User: Which surface does this 68-residue minibinder cover on its target, the Bacteroidota RNA polymerase sigma-24 subunit (ECF subfamily)?

Target: MEDQQLLQLIGQGDNDAFSKIYKKYWKKLYVMAYNRLKDKKQSKDLVQDLFVTLWERRERLEIESLDSYLYSSVRYGVLKQVASHKITVDFFDALENLPLQASSADTNIVSKELWAAYNDMVGTMPAQRQKIFRMRFEDNMKTKAIAEELNITQKTVQNQLITSSQQIRSLLTIWMIFACLLFGRI

Starting binder: MKELYRKVLEKAEESKGKSKEEKVKLLEEAFQEGYDFFSDEDLGLSEEDKEEFRFIAEDFLEIYKLSN

Modelled complex:
């Protein structure tokens, strides 16, 4: 049975059609999740939540391609799962609900949220690390220059930045979400 | 950060009215600039961290390609 026929049937509440979709896709979605998460329970839970969401929203979702929807959903779920800070997760959730066409008002709103997320994340760091982080990413200083200004070793500067690798990952994530929204729909 | 932000705004403006394929190309360029900025060799990040950053970029690009 073709995917579009199954989608029509689940929109009507057909549990057999839902079971067929689940059986067709669940293993590939699980492998996609596991390849990134390396955790059986988290991967299983993510895939289960994806199918719960599909069923709960079956009447409201306009799905043109079931495989594209499911593959995008698992990738998106993995990205949310690997987010290191609550602030990044909150940014993810807020942007899921924004109108996706860019306007000057919408751009200003998304930009304000980007900078708020940045400042909140940096503000959670110890004072020295926060100072080094801002010098590197706001002032565009190379680590040697930072070390000279603060009278510490370049290795110490790099160690502070390496310790912040999860925050750097989260900033990359937020920035990429921001870029996607500016370009249109995710 | 401010320069990176300005560049993505310029690319997004450039992308208006273009085909999905052209938008994907411009977005990929913006992602490469972000990757280069956050994984700069001067930072001393591990190869594991840089590989994770590549995966994040690839996932968002694929999500964008799969959107309507």
């Amino acid at each position: 049975m073709e995917d579009q026929q199954l989608l029509q049937l689940i929109g009507q509440g057909d549990n057999d059609a839902f079971s067929k979709i689940y059986k067709k896709y669940w293993k590939k979605l699980y492998v996609m999740a596991y390849n990134r998460l390396k955790d059986k329970k988290q991967s299983k839970d993510l895939v289960q939540d994806l199918f719960v969401t599909l069923w709960e929203r079956r009447e409201r979702l306009e799905i043109e391609s079931l495989d594209s929807y499911l593959y995008s959903s698992v990738r998106y779920g993995v990205l949310k799962q690997v987010a290191s800070h609550k602030i990044t997760v909150d940014f993810f959730d807020a942007l899921e609900n924004l109108p996706l066409q860019a306007s000057s008002a919408d751009t200003n709103i998304v930009s304000k949220e980007l900078w708020a997320a940045y400042n909140d994340m940096v503000g959670t760091m110890p004072a020295q690390r926060q100072k080094i982080f801002r010098m590197r990413f706001e002032d565009n200083m190379k680590t040697k220059a930072i070390a000279e200004e603060l009278n510490i070793t370049q290795k110490t500067v790099q160690n502070q930045l390496i310790t912040s690798s999860q925050q750097i990952r989260s900033l990359l994530t937020i920035w990429m979400i921001f870029a996607c929204l500016l370009f249109g729909r995710i | 950060m401010k320069e990176l932000y300005r560049k993505v705004l310029e690319k997004a403006e450039e992308s208006k009215g273009k085909s999905k394929e052209e938008k994907v190309k411009l977005l990929e360029e913006a992602f490469q600039e972000g990757y280069d900025f956050f994984s700069d060799e001067d930072l001393g990040l591990s190869e594991e961290d840089k590989e994770e950053f590549r995966f994040i970029a690839e996932d968002f690009l694929e999500i964008y390609k799969l959107s309507n």

Reply: Its three helices cover the target's hydrophobic C-terminal helix, roughly Ile168 to Phe183. An acidic binder loop meets target Arg136 and Lys142, and helix 3 reaches target Arg36 and Arg75. All structures and binding effects here are computed predictions, not measurements.

User: True or false: L4F/F31H/L45M/L66A binds less tightly than the start.

Reply: True, it is predicted to bind far less tightly, so the start remains the working design. Binder Phe31 lies against target Met176 and Cys180; histidine hydrogen-bonds to the Met176 backbone but loses Cys180. Binder Ala66 gives up most of leucine's contact with target Ser68, Tyr71 and Ser72, while Phe4 and Met45 of the binder keep their partners. Either loss of packing could be responsible.

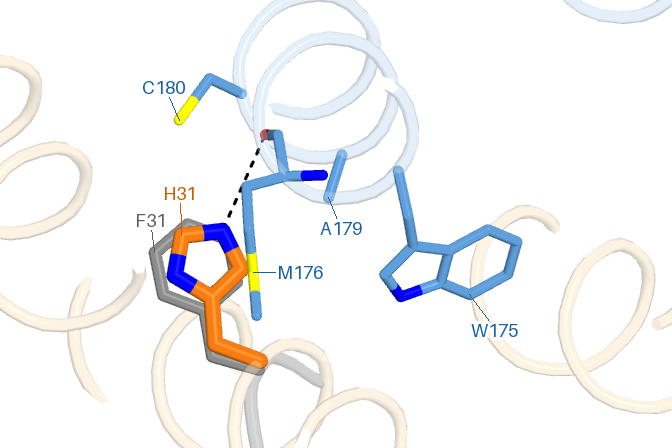
F31H near target Met176 and Cys180, with the old side chain gray, the new one orange and target residues blue. In every panel, a dashed line is a polar contact in that particular model; only those that persist from model to model count as bonds in the text.

User: Is binding impaired by K2E?

Reply: No, predicted binding is preserved. Binder Lys2, in helix 1, only grazes target Trp115, and glutamate finds no lasting partner, so charge here seems unimportant. The working design keeps lysine.

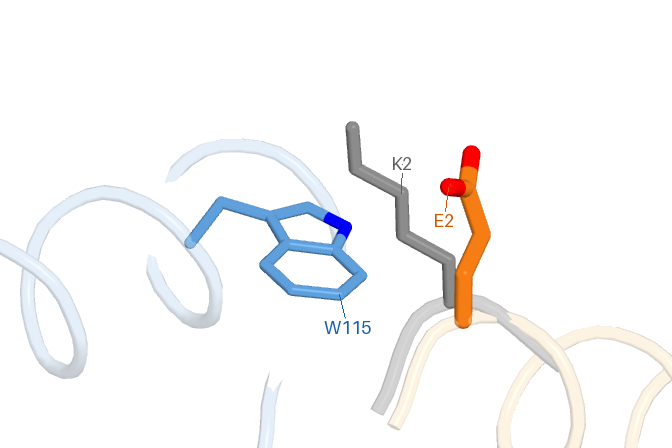
K2E beside target Trp115.

User: Is F60Y likely to gain or lose affinity?

Reply: Likely neither; modelled affinity holds, and the mutation is not adopted. On binder helix 3, either ring touches target Leu79, Phe92, Thr173, Met176 and Ile177. Tyrosine trades target Cys180 for Ile186, apparently an even exchange.

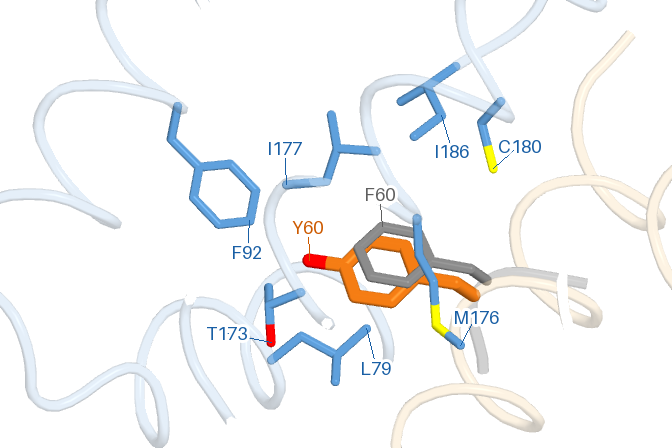
F60Y among target Leu79, Met176, Cys180 and Ile186.

User: Does E33L/G34M/F55M/E62Q give the target a stronger partner?

Reply: Yes, a stronger one is predicted, and it becomes the working design. In binder helix 2, Gly34 hardly reaches the target, whereas methionine rests on target Trp175 and Met176. Binder position 33 still has no steady contact, and positions 55 and 62 stay against target Arg36 and Arg75, respectively. Filling a hydrophobic gap is a plausible reason, though this round isolates no single mutation.

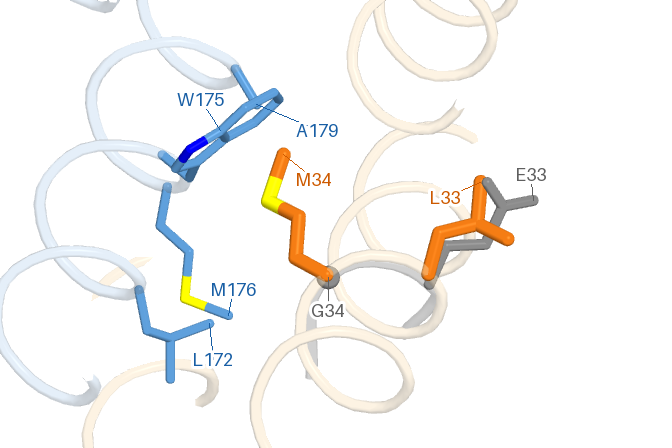
G34M and E33L with target Leu172, Trp175, Met176 and Ala179.

User: Should F60A be avoided?

Reply: No, it boosts predicted binding and joins the working design. Alanine only skims target Leu79, Met176, Ile177 and Cys180, which the ring pressed against. However, binder Leu27 gains target Cys180, and binder Ile56 gains target Thr173. Removing bulk may let the neighbours settle closer, which tyrosine would not allow.

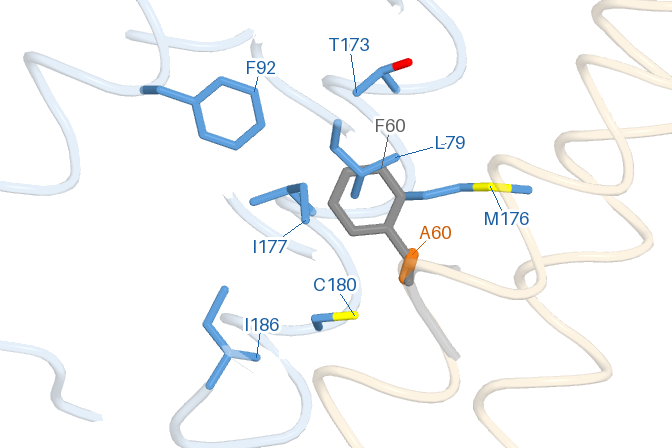
F60A facing target Leu79, Thr173, Met176 and Cys180.

User: Would dropping L4F/L26R/E52K/Y64K mean missing a better binder?

Reply: No, predicted binding declines steeply. The variant cannot be placed reliably, so only the old contacts offer clues. Binder Leu26 and Tyr64 lie against target Phe183, and binder Glu52 forms a salt bridge with target Arg36. Positive charges there could both spoil hydrophobic packing and repel the arginine.

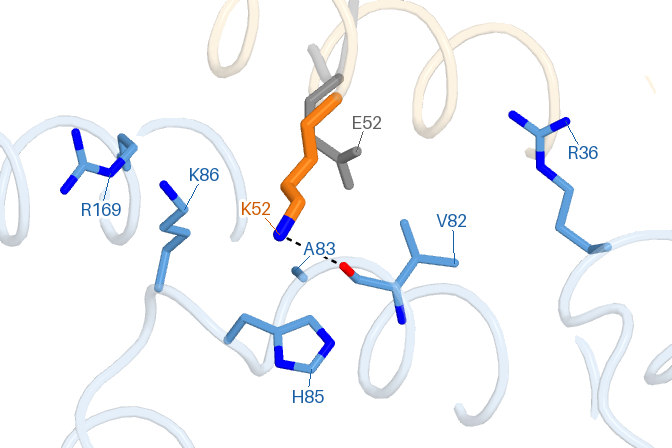
E52K with target Arg36, Lys86 and Arg169.

User: True or false: I56G binds less tightly than the working design.

Reply: True, its computed binding is weaker. Ile56, in binder helix 3, fits against target Leu79, Arg169 and Thr173. Glycine leaves only glancing contacts and may also loosen the helix.

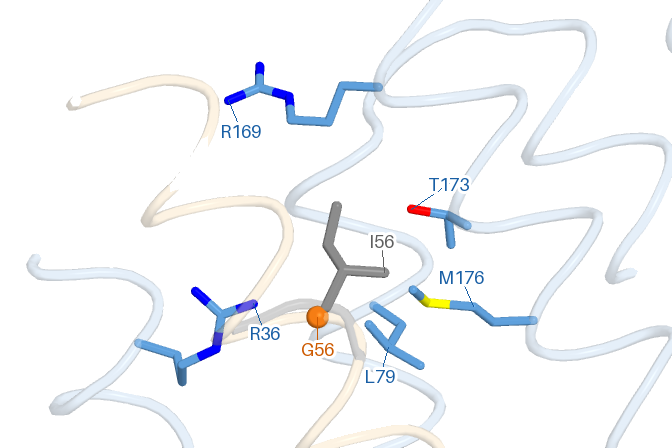
I56G near target Leu79, Arg169 and Thr173.

User: Is binding impaired by L9Y/K23T/Q62K/N68Y?

Reply: Yes, it is predicted to suffer. Binder Tyr9 keeps target Leu182 and adds Thr107, while binder position 23 stays marginal. But binder Lys62 leaves target Arg75, perhaps through repulsion, and binder Tyr68 loses asparagine's hydrogen bond to target Glu64. Their effects cannot be separated.

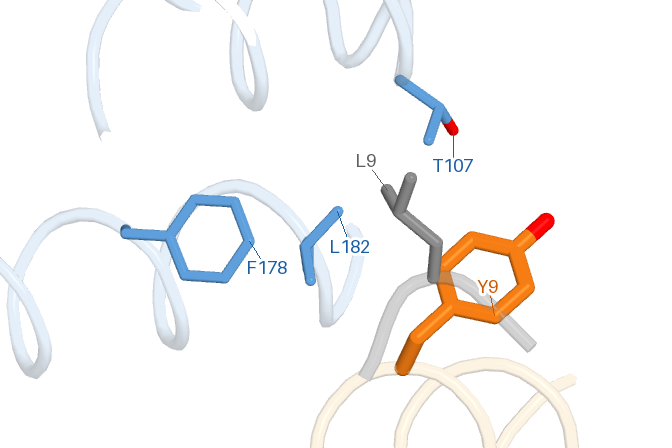
L9Y beside target Thr107, Phe178 and Leu182.

User: Is F38I likely to gain or lose affinity?

Reply: Likely neither; affinity is expected to hold. Phe38, in binder helix 2, contacts target Ile168, Leu171, Leu172 and Trp175. Isoleucine keeps target Ile168 and picks up Phe137, so another hydrophobic side chain seems adequate. The working design retains phenylalanine.

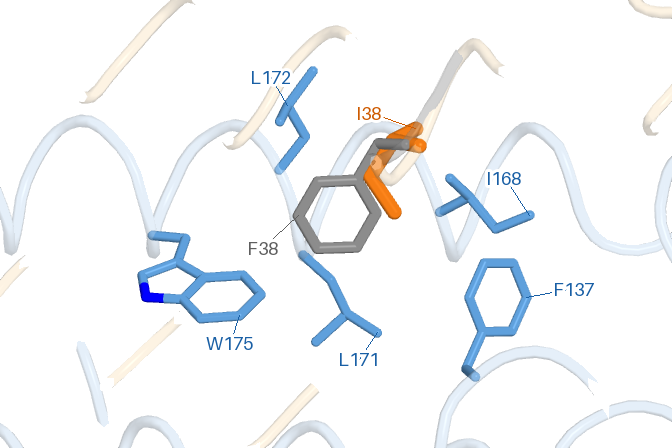
F38I among target Phe137, Ile168, Leu172 and Trp175.

User: Does S15D give the target a stronger partner?

Reply: No, the prediction is a weaker one. Both serine and aspartate touch target Phe183 from binder helix 1, but a charge is probably costly beside that nonpolar ring. Binder Ile63 and Ser67 also lose target Ile186.

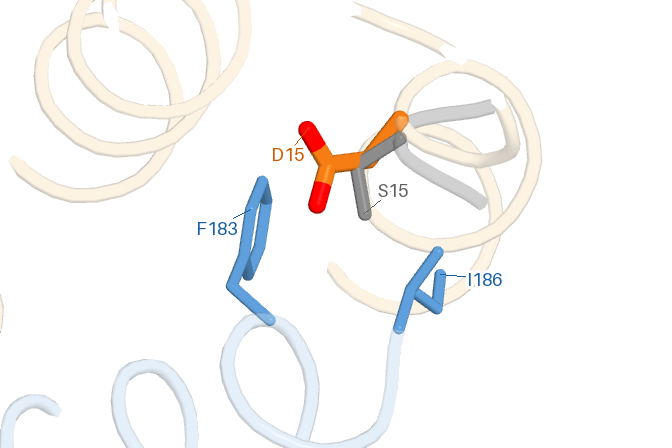
S15D with target Phe183 and Ile186.

User: Should Y5I/F38T/M55Y/L66Q be avoided?

Reply: Yes, modelled binding drops. Binder Tyr5 hydrogen-bonds to target Ser111 and touches Trp115, Trp175 and Phe178; isoleucine reaches only target Leu114 and Trp115. Binder Thr38 loses target Leu171 and Trp175, binder Gln66 swaps packing for a hydrogen bond to target Ser72, and binder Tyr55 stays on target Arg36. Reduced hydrophobic coverage may be the shared cause.

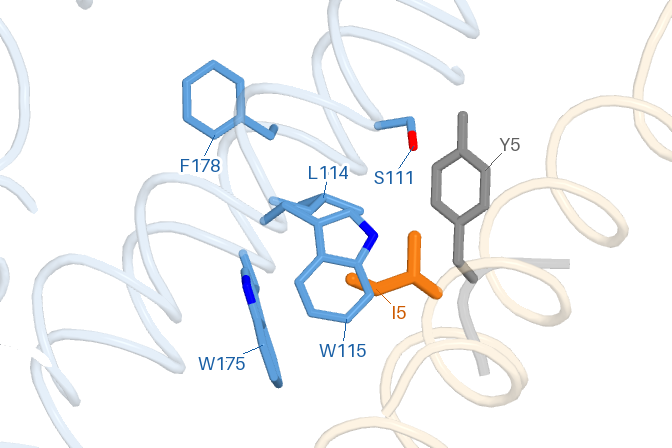
Y5I near target Ser111, Trp115, Trp175 and Phe178.

User: Would leaving out K11H/Y35F/F38Q/D40A mean missing a better binder?

Reply: No, predicted binding declines. Binder His11 and Phe35 gain contact with target Phe183 and Met176, respectively. However, binder Gln38 abandons the hydrophobic patch, and binder Ala40 loses aspartate's salt bridges to target Arg136 and Lys142. Those losses seem to outweigh the gains.

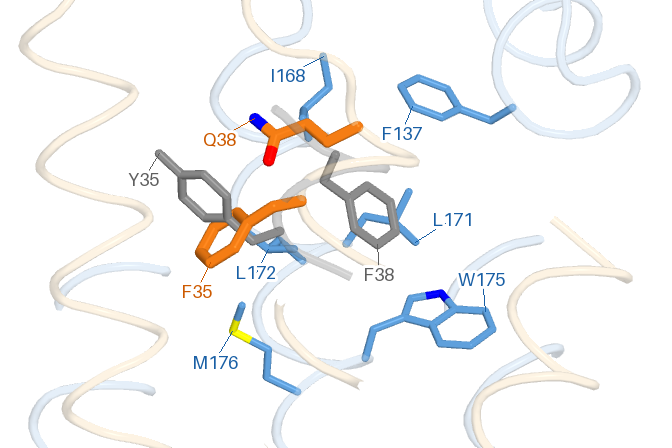
F38Q and Y35F with target Ile168, Leu172, Trp175 and Met176.

User: True or false: L27W/I56A/I63G/Y64E binds less tightly than the working design.

Reply: True, and the predicted loss is large. Binder Trp27 keeps leucine's partners, but shrinking both isoleucines strips helix 3 of packing around target Leu79. Binder Glu64 forms salt bridges with target Arg75 and Arg185 while giving up tyrosine's hold on Phe183. The new charge pairs apparently cannot make up for the lost packing.

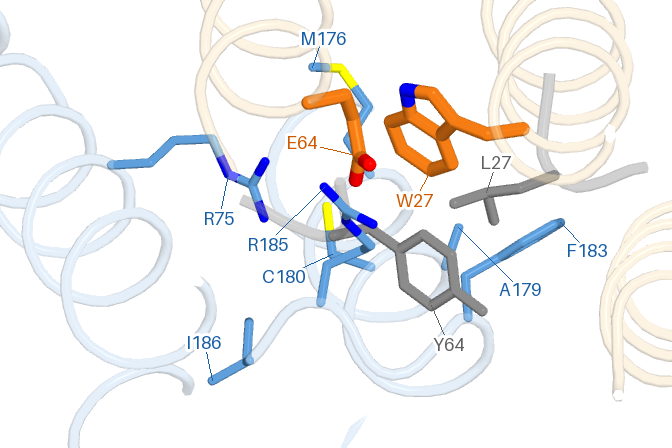
L27W and Y64E with target Arg75, Cys180, Phe183 and Arg185.

User: Is binding impaired by E58D?

Reply: Yes, computed binding is impaired. Either side chain merely brushes target Arg75, so the contacts do not explain it. Aspartate's lower helix propensity might unsettle binder helix 3.

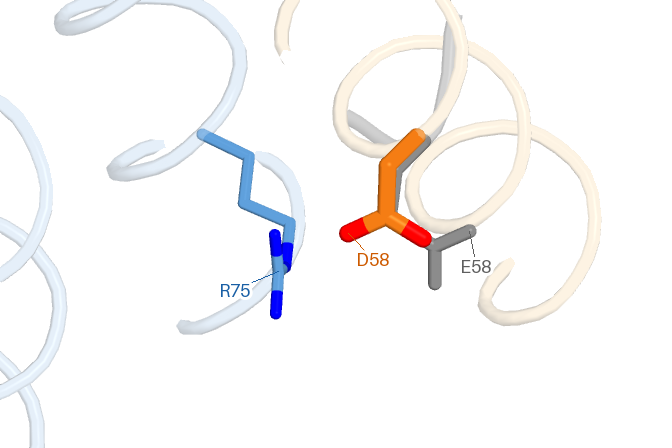
E58D beside target Arg75.

User: Is L27F/F31D/L43G/I56T likely to gain or lose affinity?

Reply: It is predicted to lose a great deal. Binder Asp31 puts a charge against target Met176 and loses Cys180, while binder Gly43 gives up target Arg136, Phe137 and Leu161. Binder Thr56 hydrogen-bonds to target Arg36 but leaves Leu79, and binder Phe27 keeps the old contacts. Burying a charge may add to the cost of thinner packing.

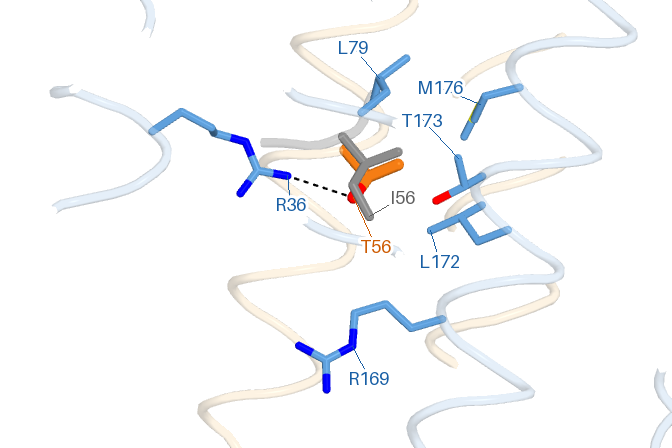
I56T among target Arg36, Leu79, Leu172 and Thr173.

User: Does L43Q give the target a stronger partner?

Reply: No, an equivalent one is predicted, so leucine stays. In the binder loop, glutamine loses target Phe137 but keeps Leu161 and hydrogen-bonds to Arg136. Binder Phe38 picks up target Phe137, which may compensate.

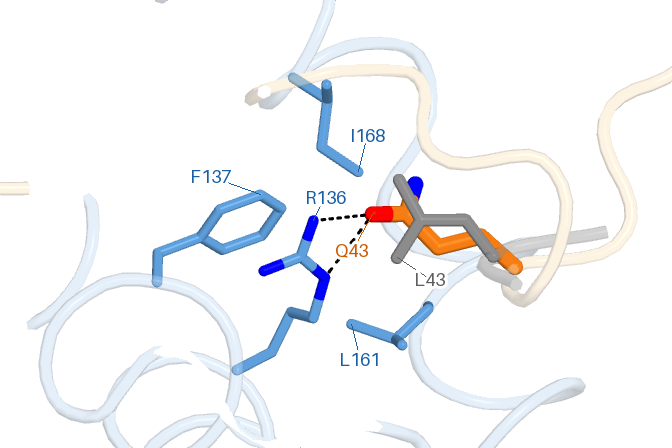
L43Q near target Arg136, Phe137 and Leu161.

User: Should L9M/F38H/M55Q/L66G be avoided?

Reply: Yes, binding is expected to drop. Binder Met9, His38 and Gln55 retain their predecessors' partners, though histidine is more polar than phenylalanine on a hydrophobic patch. Binder Gly66 loses most contact with target Ser68, Tyr71 and Ser72. Either change could contribute.

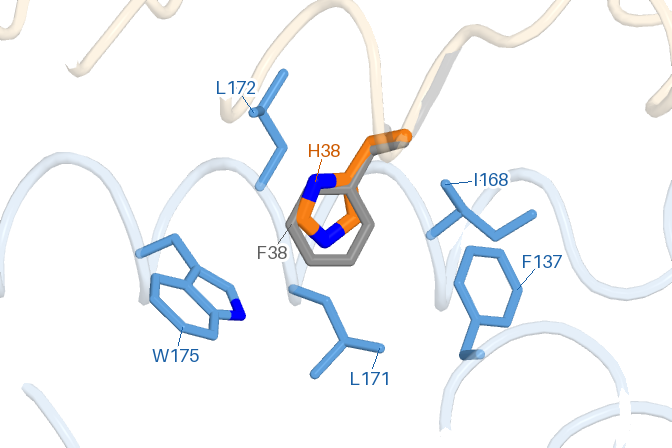
F38H among target Ile168, Leu171, Leu172 and Trp175.

User: Which design is best overall?

Reply: The one carrying E33L/G34M/F55M/F60A/E62Q, from rounds four and five. It is predicted to bind far better than the start, with a confidently modelled interface.

Final binder: MKELYRKVLEKAEESKGKSKEEKVKLLEEAFQLMYDFFSDEDLGLSEEDKEEFRMIAEDALQIYKLSN

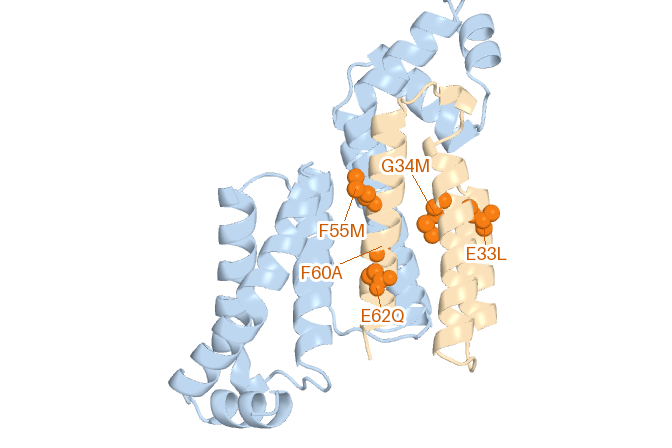
The final complex, with the target pale blue, the binder pale orange and the side chains changed from the start as orange spheres.

User: What does this target want from a binder?

Reply: The predictions favor hydrophobic coverage of its C-terminal helix, supplied by binder Tyr5, Leu27, Phe31, Met34, Phe38, Ile56 and Tyr64, with Ile63 and Leu66 extending the packing. Acidic binder residues at 40, 52 and 59 pair with the surrounding positive charges. Much of this rests on contacts and grouped mutations. Single mutations show that binder position 60 prefers alanine to a ring, 56 prefers isoleucine to glycine, 38 accepts isoleucine and 43 accepts glutamine.

The predictions disfavor aspartate at binder positions 15 and 58. Less certainly, they argue against charges at 26, 31 and 64, polar residues at 38, and cutting back the side chains at 63 and 66.